Mutations in a minibinder designed against a staphylococcal ComEA family protein

The target is a ComEA family DNA-binding protein from Staphylococcus, possibly a single domain of it.

Target sequence: MIYVPKKGEATSAQGITPSLSNQDSQKQPINLNLAQESDLVEVPGIGPSKAQSIIAYRDEKGGFKSVEDLKEIKGIGEKTFEKLKDYFTV

Starting binder sequence: PPKFKRYDPKNLSRRELYYYIDELQGYLYEAPDKEEIEDAVDAMREVRRYLDEQGEFDKFIRQGGGWLRQAFKDFEELERRLNQ

The predicted pose of the binder on its target:
Amino acid sequence: MIYVPKKGEATSAQGITPSLSNQDSQKQPINLNLAQESDLVEVPGIGPSKAQSIIAYRDEKGGFKSVEDLKEIKGIGEKTFEKLKDYFTV
Amino acid sequence: PPKFKRYDPKNLSRRELYYYIDELQGYLYEAPDKEEIEDAVDAMREVRRYLDEQGEFDKFIRQGGGWLRQAFKDFEELERRLNQ
Repeated sequence: MIYVPKKGEATSAQGITPSLSNQDSQKQPINLNLAQESDLVEVPGIGPSKAQSIIAYRDEKGGFKSVEDLKEIKGIGEKTFEKLKDYFTV
Repeated sequence: PPKFKRYDPKNLSRRELYYYIDELQGYLYEAPDKEEIEDAVDAMREVRRYLDEQGEFDKFIRQGGGWLRQAFKDFEELERRLNQ
């Protein structure tokens, strides 16, 4: 035995039917310090070039301190940042 | 701080073309005057035309994701305004 799952409602293993908890959290911001390039290019306005620049900045500076640091990245100016800021967190 | 470099799309690989469009989109957002916007719009027009000629535009957009769709949406809006 194993452990006795006295909770047959160990629902996470089998009860996760419907109510996939991702239904409204699909808009969760992308963490700039954890994101991979594949995560970044899903954001409108960030293609592979900007995504690599974001990752390079992170590596050079040792991480993002705030979302506003995006403005220091080549290809991301004020107008671009305003379109992007709500997609990200640190 | 030169402006963007212009390339012939047929000479670019798919990956290079994604990078090129990403840079052009930056110019479409941030260009300070009409002349610079027109240059970037013209470059995007070349890319779009190339993809249409290959019959691959819809597939290319689908594979590229939301950022790419937005890039062409912005290009089309600016092109329409420039042709008024």

All structures and all changes in binding are computed predictions, not measurements.

Trial 1 makes two mutations in the binder's first helix, Y to W at position 19 and Y to D at position 29. Y19 lies against target P48, S49 and Q52 and hydrogen bonds to Q52, while Y29 rests on target K83. Judged against the parent (the best design so far, here the starting binder), the pair confers diminished predicted binding. The variant cannot be placed reliably on the target. Extra bulk at 19 or loss of the ring at 29 could be responsible.

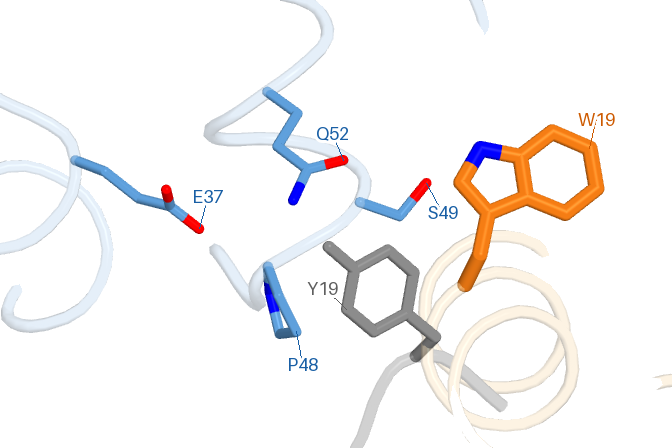
Y to W at binder position 19 near target P48, S49 and Q52, with the old side chain gray, the new one orange and target residues blue. Throughout, dashed lines are the polar contacts of just the one model drawn; the text counts only contacts that most of the models share.

Trial 2 changes Q to Y at position 25 and E to Q at position 30, in the same helix. Q25 grazes target G45 and K50, while E30 contacts target G77 and hydrogen bonds to T80, including its backbone. It would seem that these mutations leave predicted affinity lower, and the binding mode becomes uncertain. A neutral amide may be a weaker partner for T80 than a carboxylate, although the larger residue at 25 could also interfere.

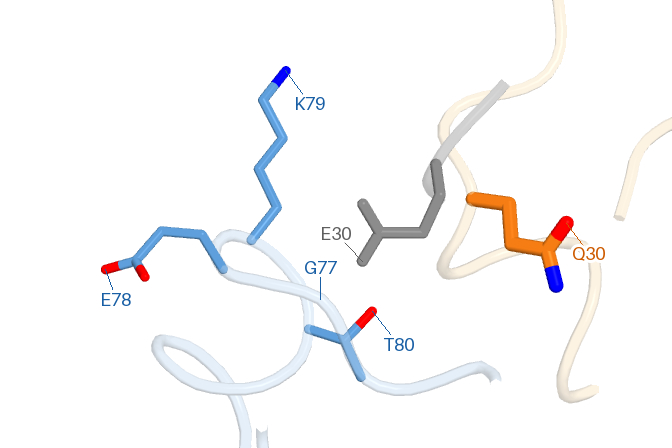
E to Q at binder position 30, with target G77, E78, K79 and T80.

Trial 3 changes D to E at position 22 and E to W at position 30. D22, in the first helix, hydrogen bonds to the backbone of target G47, S49 and K50 and forms a salt bridge with K50; E30 bonds to target T80. Relative to the parent, the pair seems to disfavor complex formation, and no dependable complex is modelled. Glutamate retains the charge at 22, so the bulky, uncharged tryptophan at 30 is the more plausible cause.

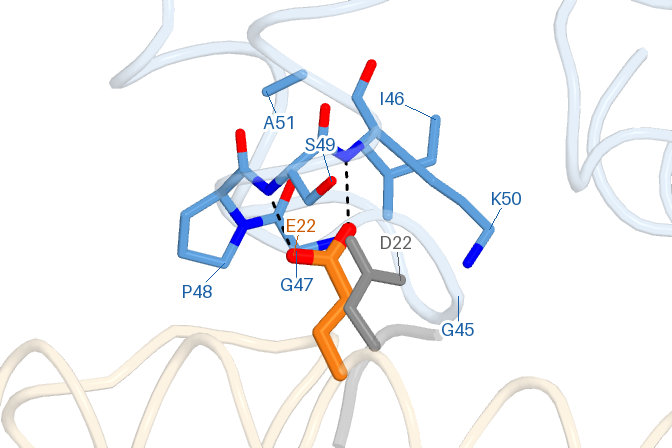
D to E at binder position 22, with target residues G45 through A51.

Trial 4 combines D to E at position 22 with G to T at position 26, one helical turn away. D22 engages the target's G47 to K50 segment, which G26 only brushes at K50. The binder bearing both mutations outperforms the parent by a wide margin in predicted binding and becomes the new parent. E22 keeps the backbone hydrogen bonds and salt bridge, and T26 leans on target K50 and hydrogen bonds to it. Binder Y19 no longer packs against target Q52, but in the fourth helix, binder G66 and W67 gain backbone hydrogen bonds to target V41, and G66 also bonds to E42. The pair may seat the whole binder better, though the trial does not separate their contributions.

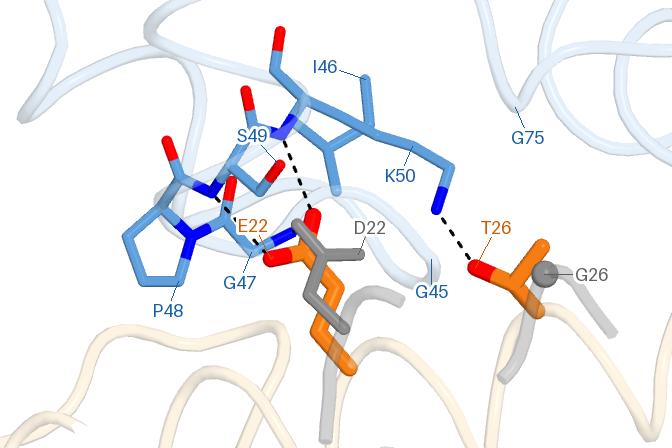
D to E at binder position 22 and G to T at position 26, with target G45 through K50 and G75.

Trial 5 changes E to F at position 22 and E to N at position 30. In this parent, E22 binds the target's G47 to K50 segment, and E30 contacts target K79 and bonds to T80. The resulting complex is likely much looser than with the parent, and its geometry is unresolved. Both carboxylates are removed together, and phenylalanine in particular cannot replace the hydrogen bonds to the target backbone.

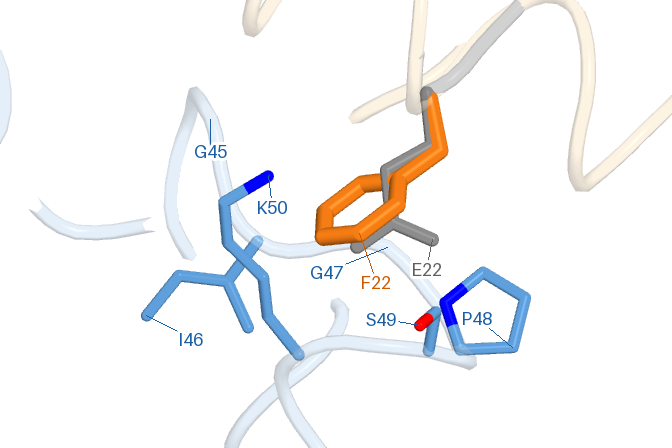
E to F at binder position 22, laid onto the parent's pose, with target G45 through K50.

Trial 6 changes Y to K at position 19 and A to R at position 31. Y19 covers target P48 and S49, whereas A31, in the loop after the first helix, has no lasting contact with the target. Judged against the parent, the mutations confer greatly diminished predicted binding. Neither new side chain holds a stable contact. The lost ring packing may account for this, and added positive charge may be unwelcome near a lysine-rich target surface.

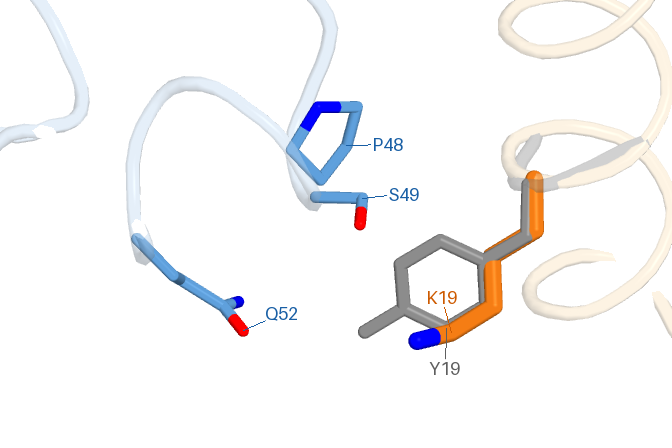
Y to K at binder position 19, with target P48, S49 and Q52.

Trial 7 changes only Y to R at position 19, replacing the ring that lies on target P48 and S49. It would seem that this mutation leaves predicted affinity lower. R19 merely skims target S49, and binder E30 loses its contact with target K79. Aromatic rings stack well on proline, and a flexible, charged chain is probably a poor substitute, as the lysine variant also suggests.

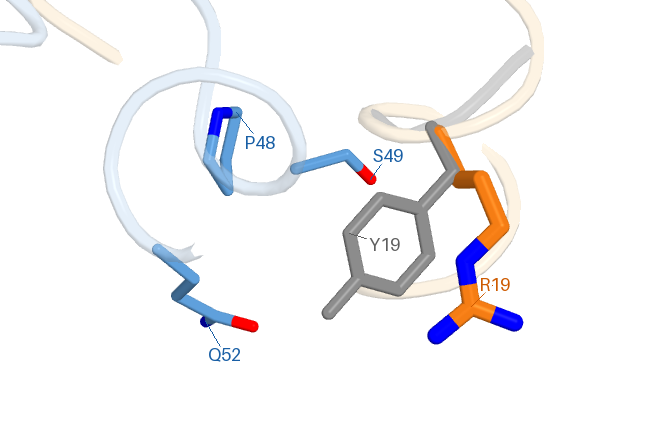
Y to R at binder position 19, with target P48, S49 and Q52.

Trial 8 changes G to I at position 66, at the start of the fourth helix, where the glycine backbone hydrogen bonds to target V41 and E42. Relative to the parent, the mutation seems to strongly disfavor formation of the modelled complex. I66 rests against target E42, but both hydrogen bonds are gone. A branched side chain probably prevents the close approach that glycine allows.

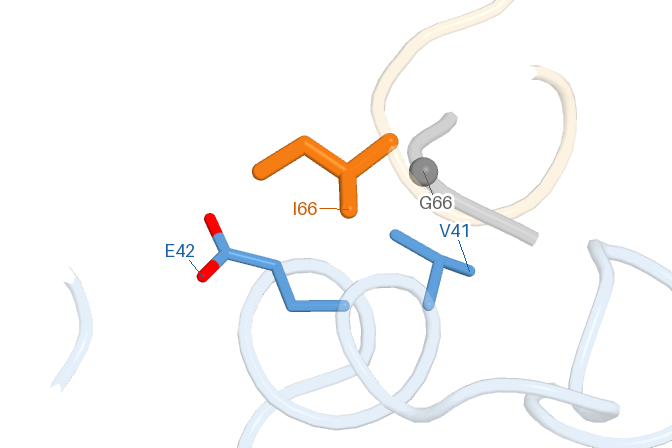
G to I at binder position 66, with target V41 and E42.

Trial 9 changes E to Q at position 30 and G to Y at position 66. E30 contacts target K79 and T80, and G66 bonds to target V41 and E42. The binder bearing this pair is predicted to underperform the parent severely and has no well-defined placement. Crowding at 66 would agree with the isoleucine result, and loss of the charge at 30 may add to it.

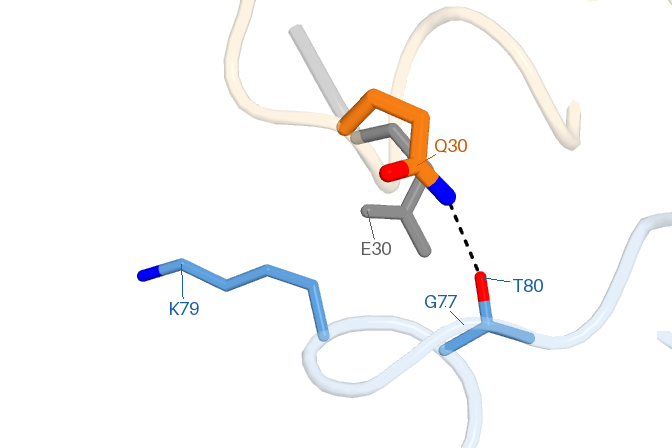
E to Q at binder position 30, with target G77, K79 and T80.

Trial 10 changes E to R at position 22 alone. E22 bonds to the backbone of target G47, S49 and K50 and pairs with the charge of K50. The complex with this variant is likely far looser than with the parent, and no reliable binding mode emerges. The site lies at the start of a target helix, where exposed backbone NH groups and the nearby lysine suit an anion. Arginine probably both forfeits these bonds and is repelled.

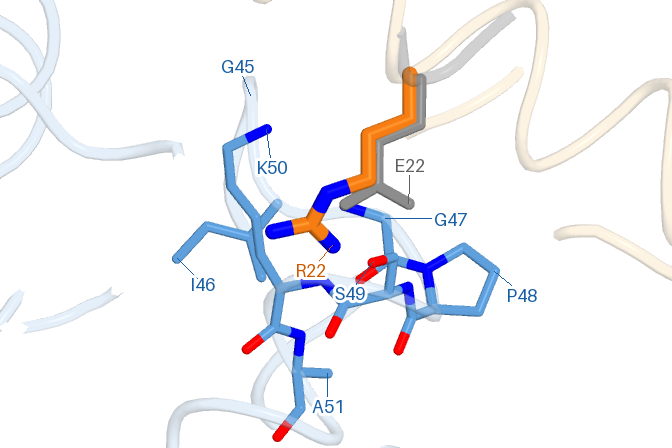
E to R at binder position 22, laid onto the parent's pose, with target G45 through A51.

Trial 11 changes E back to D at position 22 and Y to W at position 29. E22 engages target G47, S49 and K50, and Y29 lies against target G45 and K83. Judged against the parent, the combination confers diminished predicted binding. W29 spreads over target P44, G45, T80, K83 and L84. D22 keeps the salt bridge and the bonds to the S49 and K50 backbone, but lacks the bond to G47. The shorter acid's reduced reach may outweigh any benefit from the larger ring.

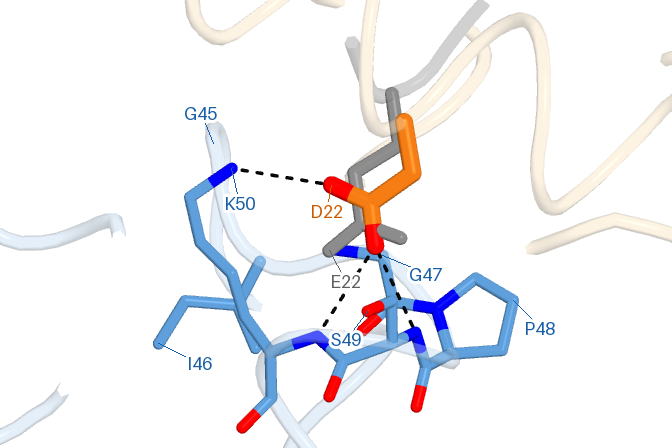
E to D at binder position 22, with target G45 through K50.

Trial 12 changes E to Q at position 22 and P to V at position 32. E22 occupies the site at target G47 to K50, while P32, in the loop, has only a glancing contact with target K79. It would seem that the pair leaves predicted affinity much lower, with the binder's position undetermined. Glutamine nearly matches glutamate in shape, which points to the charge as important, although replacing the proline may also disturb the loop.

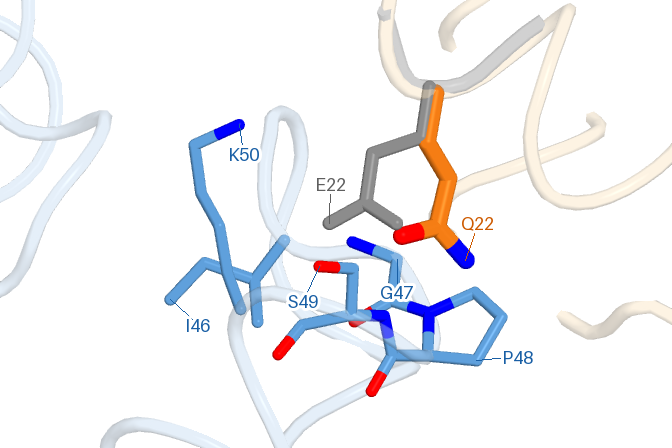
E to Q at binder position 22, laid onto the parent's pose, with target I46 through K50.

Trial 13 changes E to I at position 22 and Q to I at position 70. E22 bonds to target G47, S49 and K50, and Q70, in the fourth helix, sits against target P44. Relative to the parent, these mutations seem to heavily disfavor complex formation, and the model settles on no trustworthy arrangement. Isoleucine at 22 would leave the target's backbone NH groups without a partner, so little can be inferred about position 70.

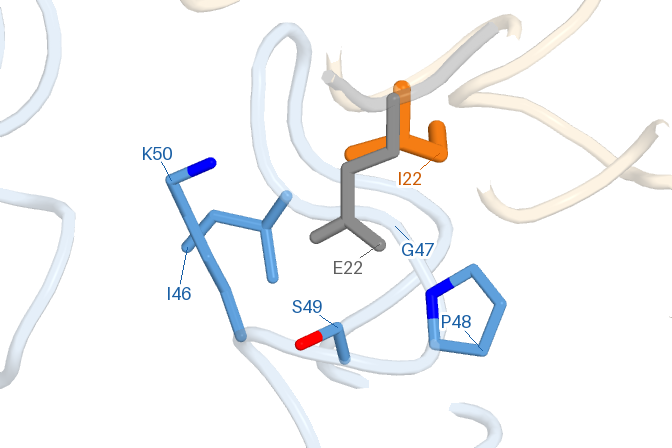
E to I at binder position 22, laid onto the parent's pose, with target I46 through K50.

Trial 14 changes E to W at position 22 and E to R at position 30, replacing the acids that bind target G47 to K50 and target T80, respectively. The binder bearing them falls far below the parent in predicted binding and cannot be positioned with confidence. Neither side chain can accept hydrogen bonds as a carboxylate does, and arginine would bring a positive charge close to target K79.

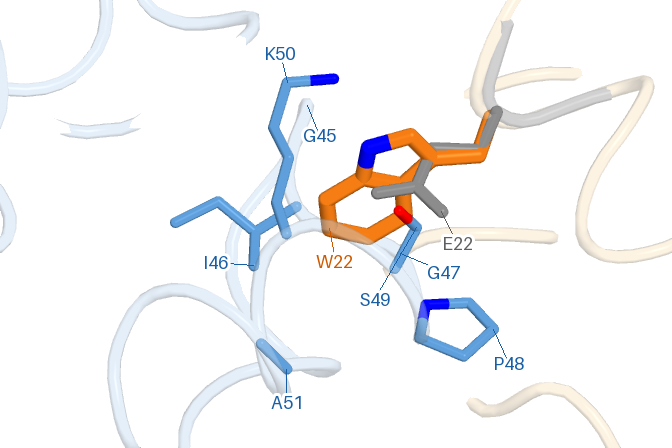
E to W at binder position 22, laid onto the parent's pose, with target G45 through A51.

Trial 15 changes Y to W at position 29 on its own, where the tyrosine contacts target G45 and K83. The complex is likely tighter than with the parent, and the mutation is carried forward. W29 extends across target P44, G45, T80, K83 and L84, although binder E30 gives up its contact with target K79. The broader ring probably buries more of this largely nonpolar patch. Because this variant differs from that of trial 11 only at position 22, the earlier predicted loss can be assigned to aspartate replacing glutamate.

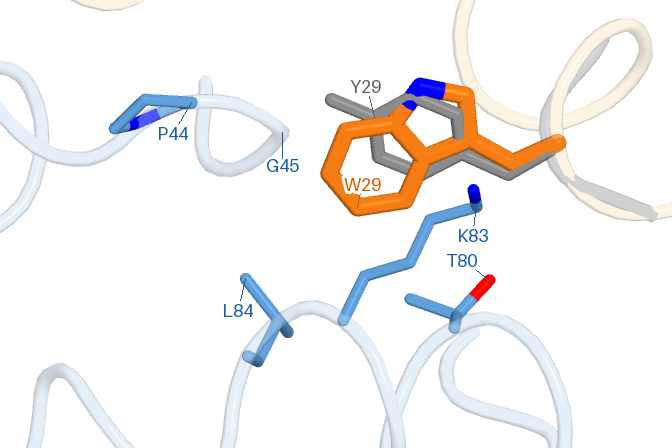
Y to W at binder position 29, with target P44, G45, T80, K83 and L84.

Trial 16 changes Y to K at position 18, in the first helix, and F to Y at position 75, in the fourth. Y18 makes marginal contact with target P48, and binder F75 has no persistent target contact. Judged against the parent, the pair confers improved predicted binding, and both mutations are kept. K18 is just as peripheral as the tyrosine, and Y75 still does not engage the target, so the contacts do not explain the gain.

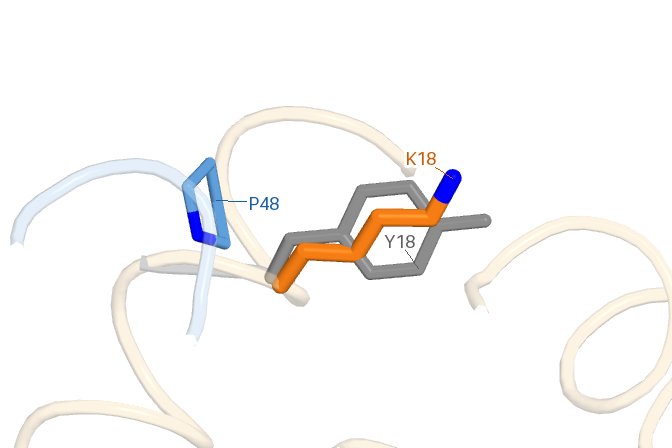
Y to K at binder position 18, with target P48.

Trial 17 changes P to D at position 32 and G to N at position 65, both in loops. P32 only brushes target K79, and G65 lightly contacts target V41 and E42. It would seem that the pair leaves predicted affinity higher, and both are retained. D32 forms a salt bridge with target K79, while N65 lies against target V41 and E42 and hydrogen bonds to E42. Binder G66 loses its backbone bond to V41. The new polar contacts plausibly outweigh that loss, but neither mutation can be credited alone.

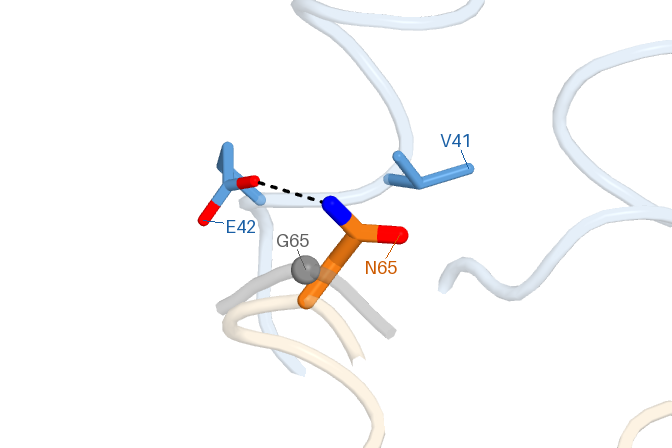
G to N at binder position 65, with target V41 and E42.

The design from trial 17 is the best overall. It differs from the start by carrying K18, E22, T26, W29, D32, N65 and Y75, has a confidently modelled interface, and is predicted to bind far better.

Final binder sequence: PPKFKRYDPKNLSRRELKYYIEELQTYLWEADDKEEIEDAVDAMREVRRYLDEQGEFDKFIRQGNGWLRQAFKDYEELERRLNQ

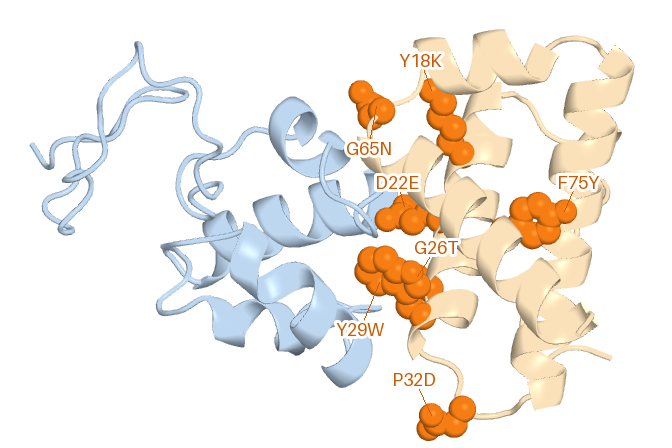
The whole final complex, with the target pale blue, the binder pale orange and the side chains that differ from the start shown as orange spheres.

For this target, the predictions favor acidic side chains along the binder's first helix and the loop after it. The clearest case is position 22, where glutamate, in preference to aspartate, meets the backbone of target G47, S49 and K50 and the charge of K50. Glutamate at 30, which bonds to target G77 and T80, also appears worth keeping, although it is only ever replaced alongside another mutation. Aspartate at 32 pairing with target K79 and threonine at 26 bonding to target K50 each belong to a favorable pair of mutations.

The predictions also favor aromatic rings flanking position 22: tyrosine at 19 over target P48 and S49, and tryptophan at 29 on the patch between target P44 and L84. Around the start of the fourth helix, they favor glycine at 66, which lets the backbone approach target V41 and E42. Binder N65, W67, R69 and Q70 complete this side of the modelled interface, with W67 against target V41 and I46 to P48 and R69 paired with target E42, though their individual contributions are untested. The changes to avoid, on these predictions, are neutral or basic residues at 22 and probably 30, basic residues at 19, and bulky side chains at 66.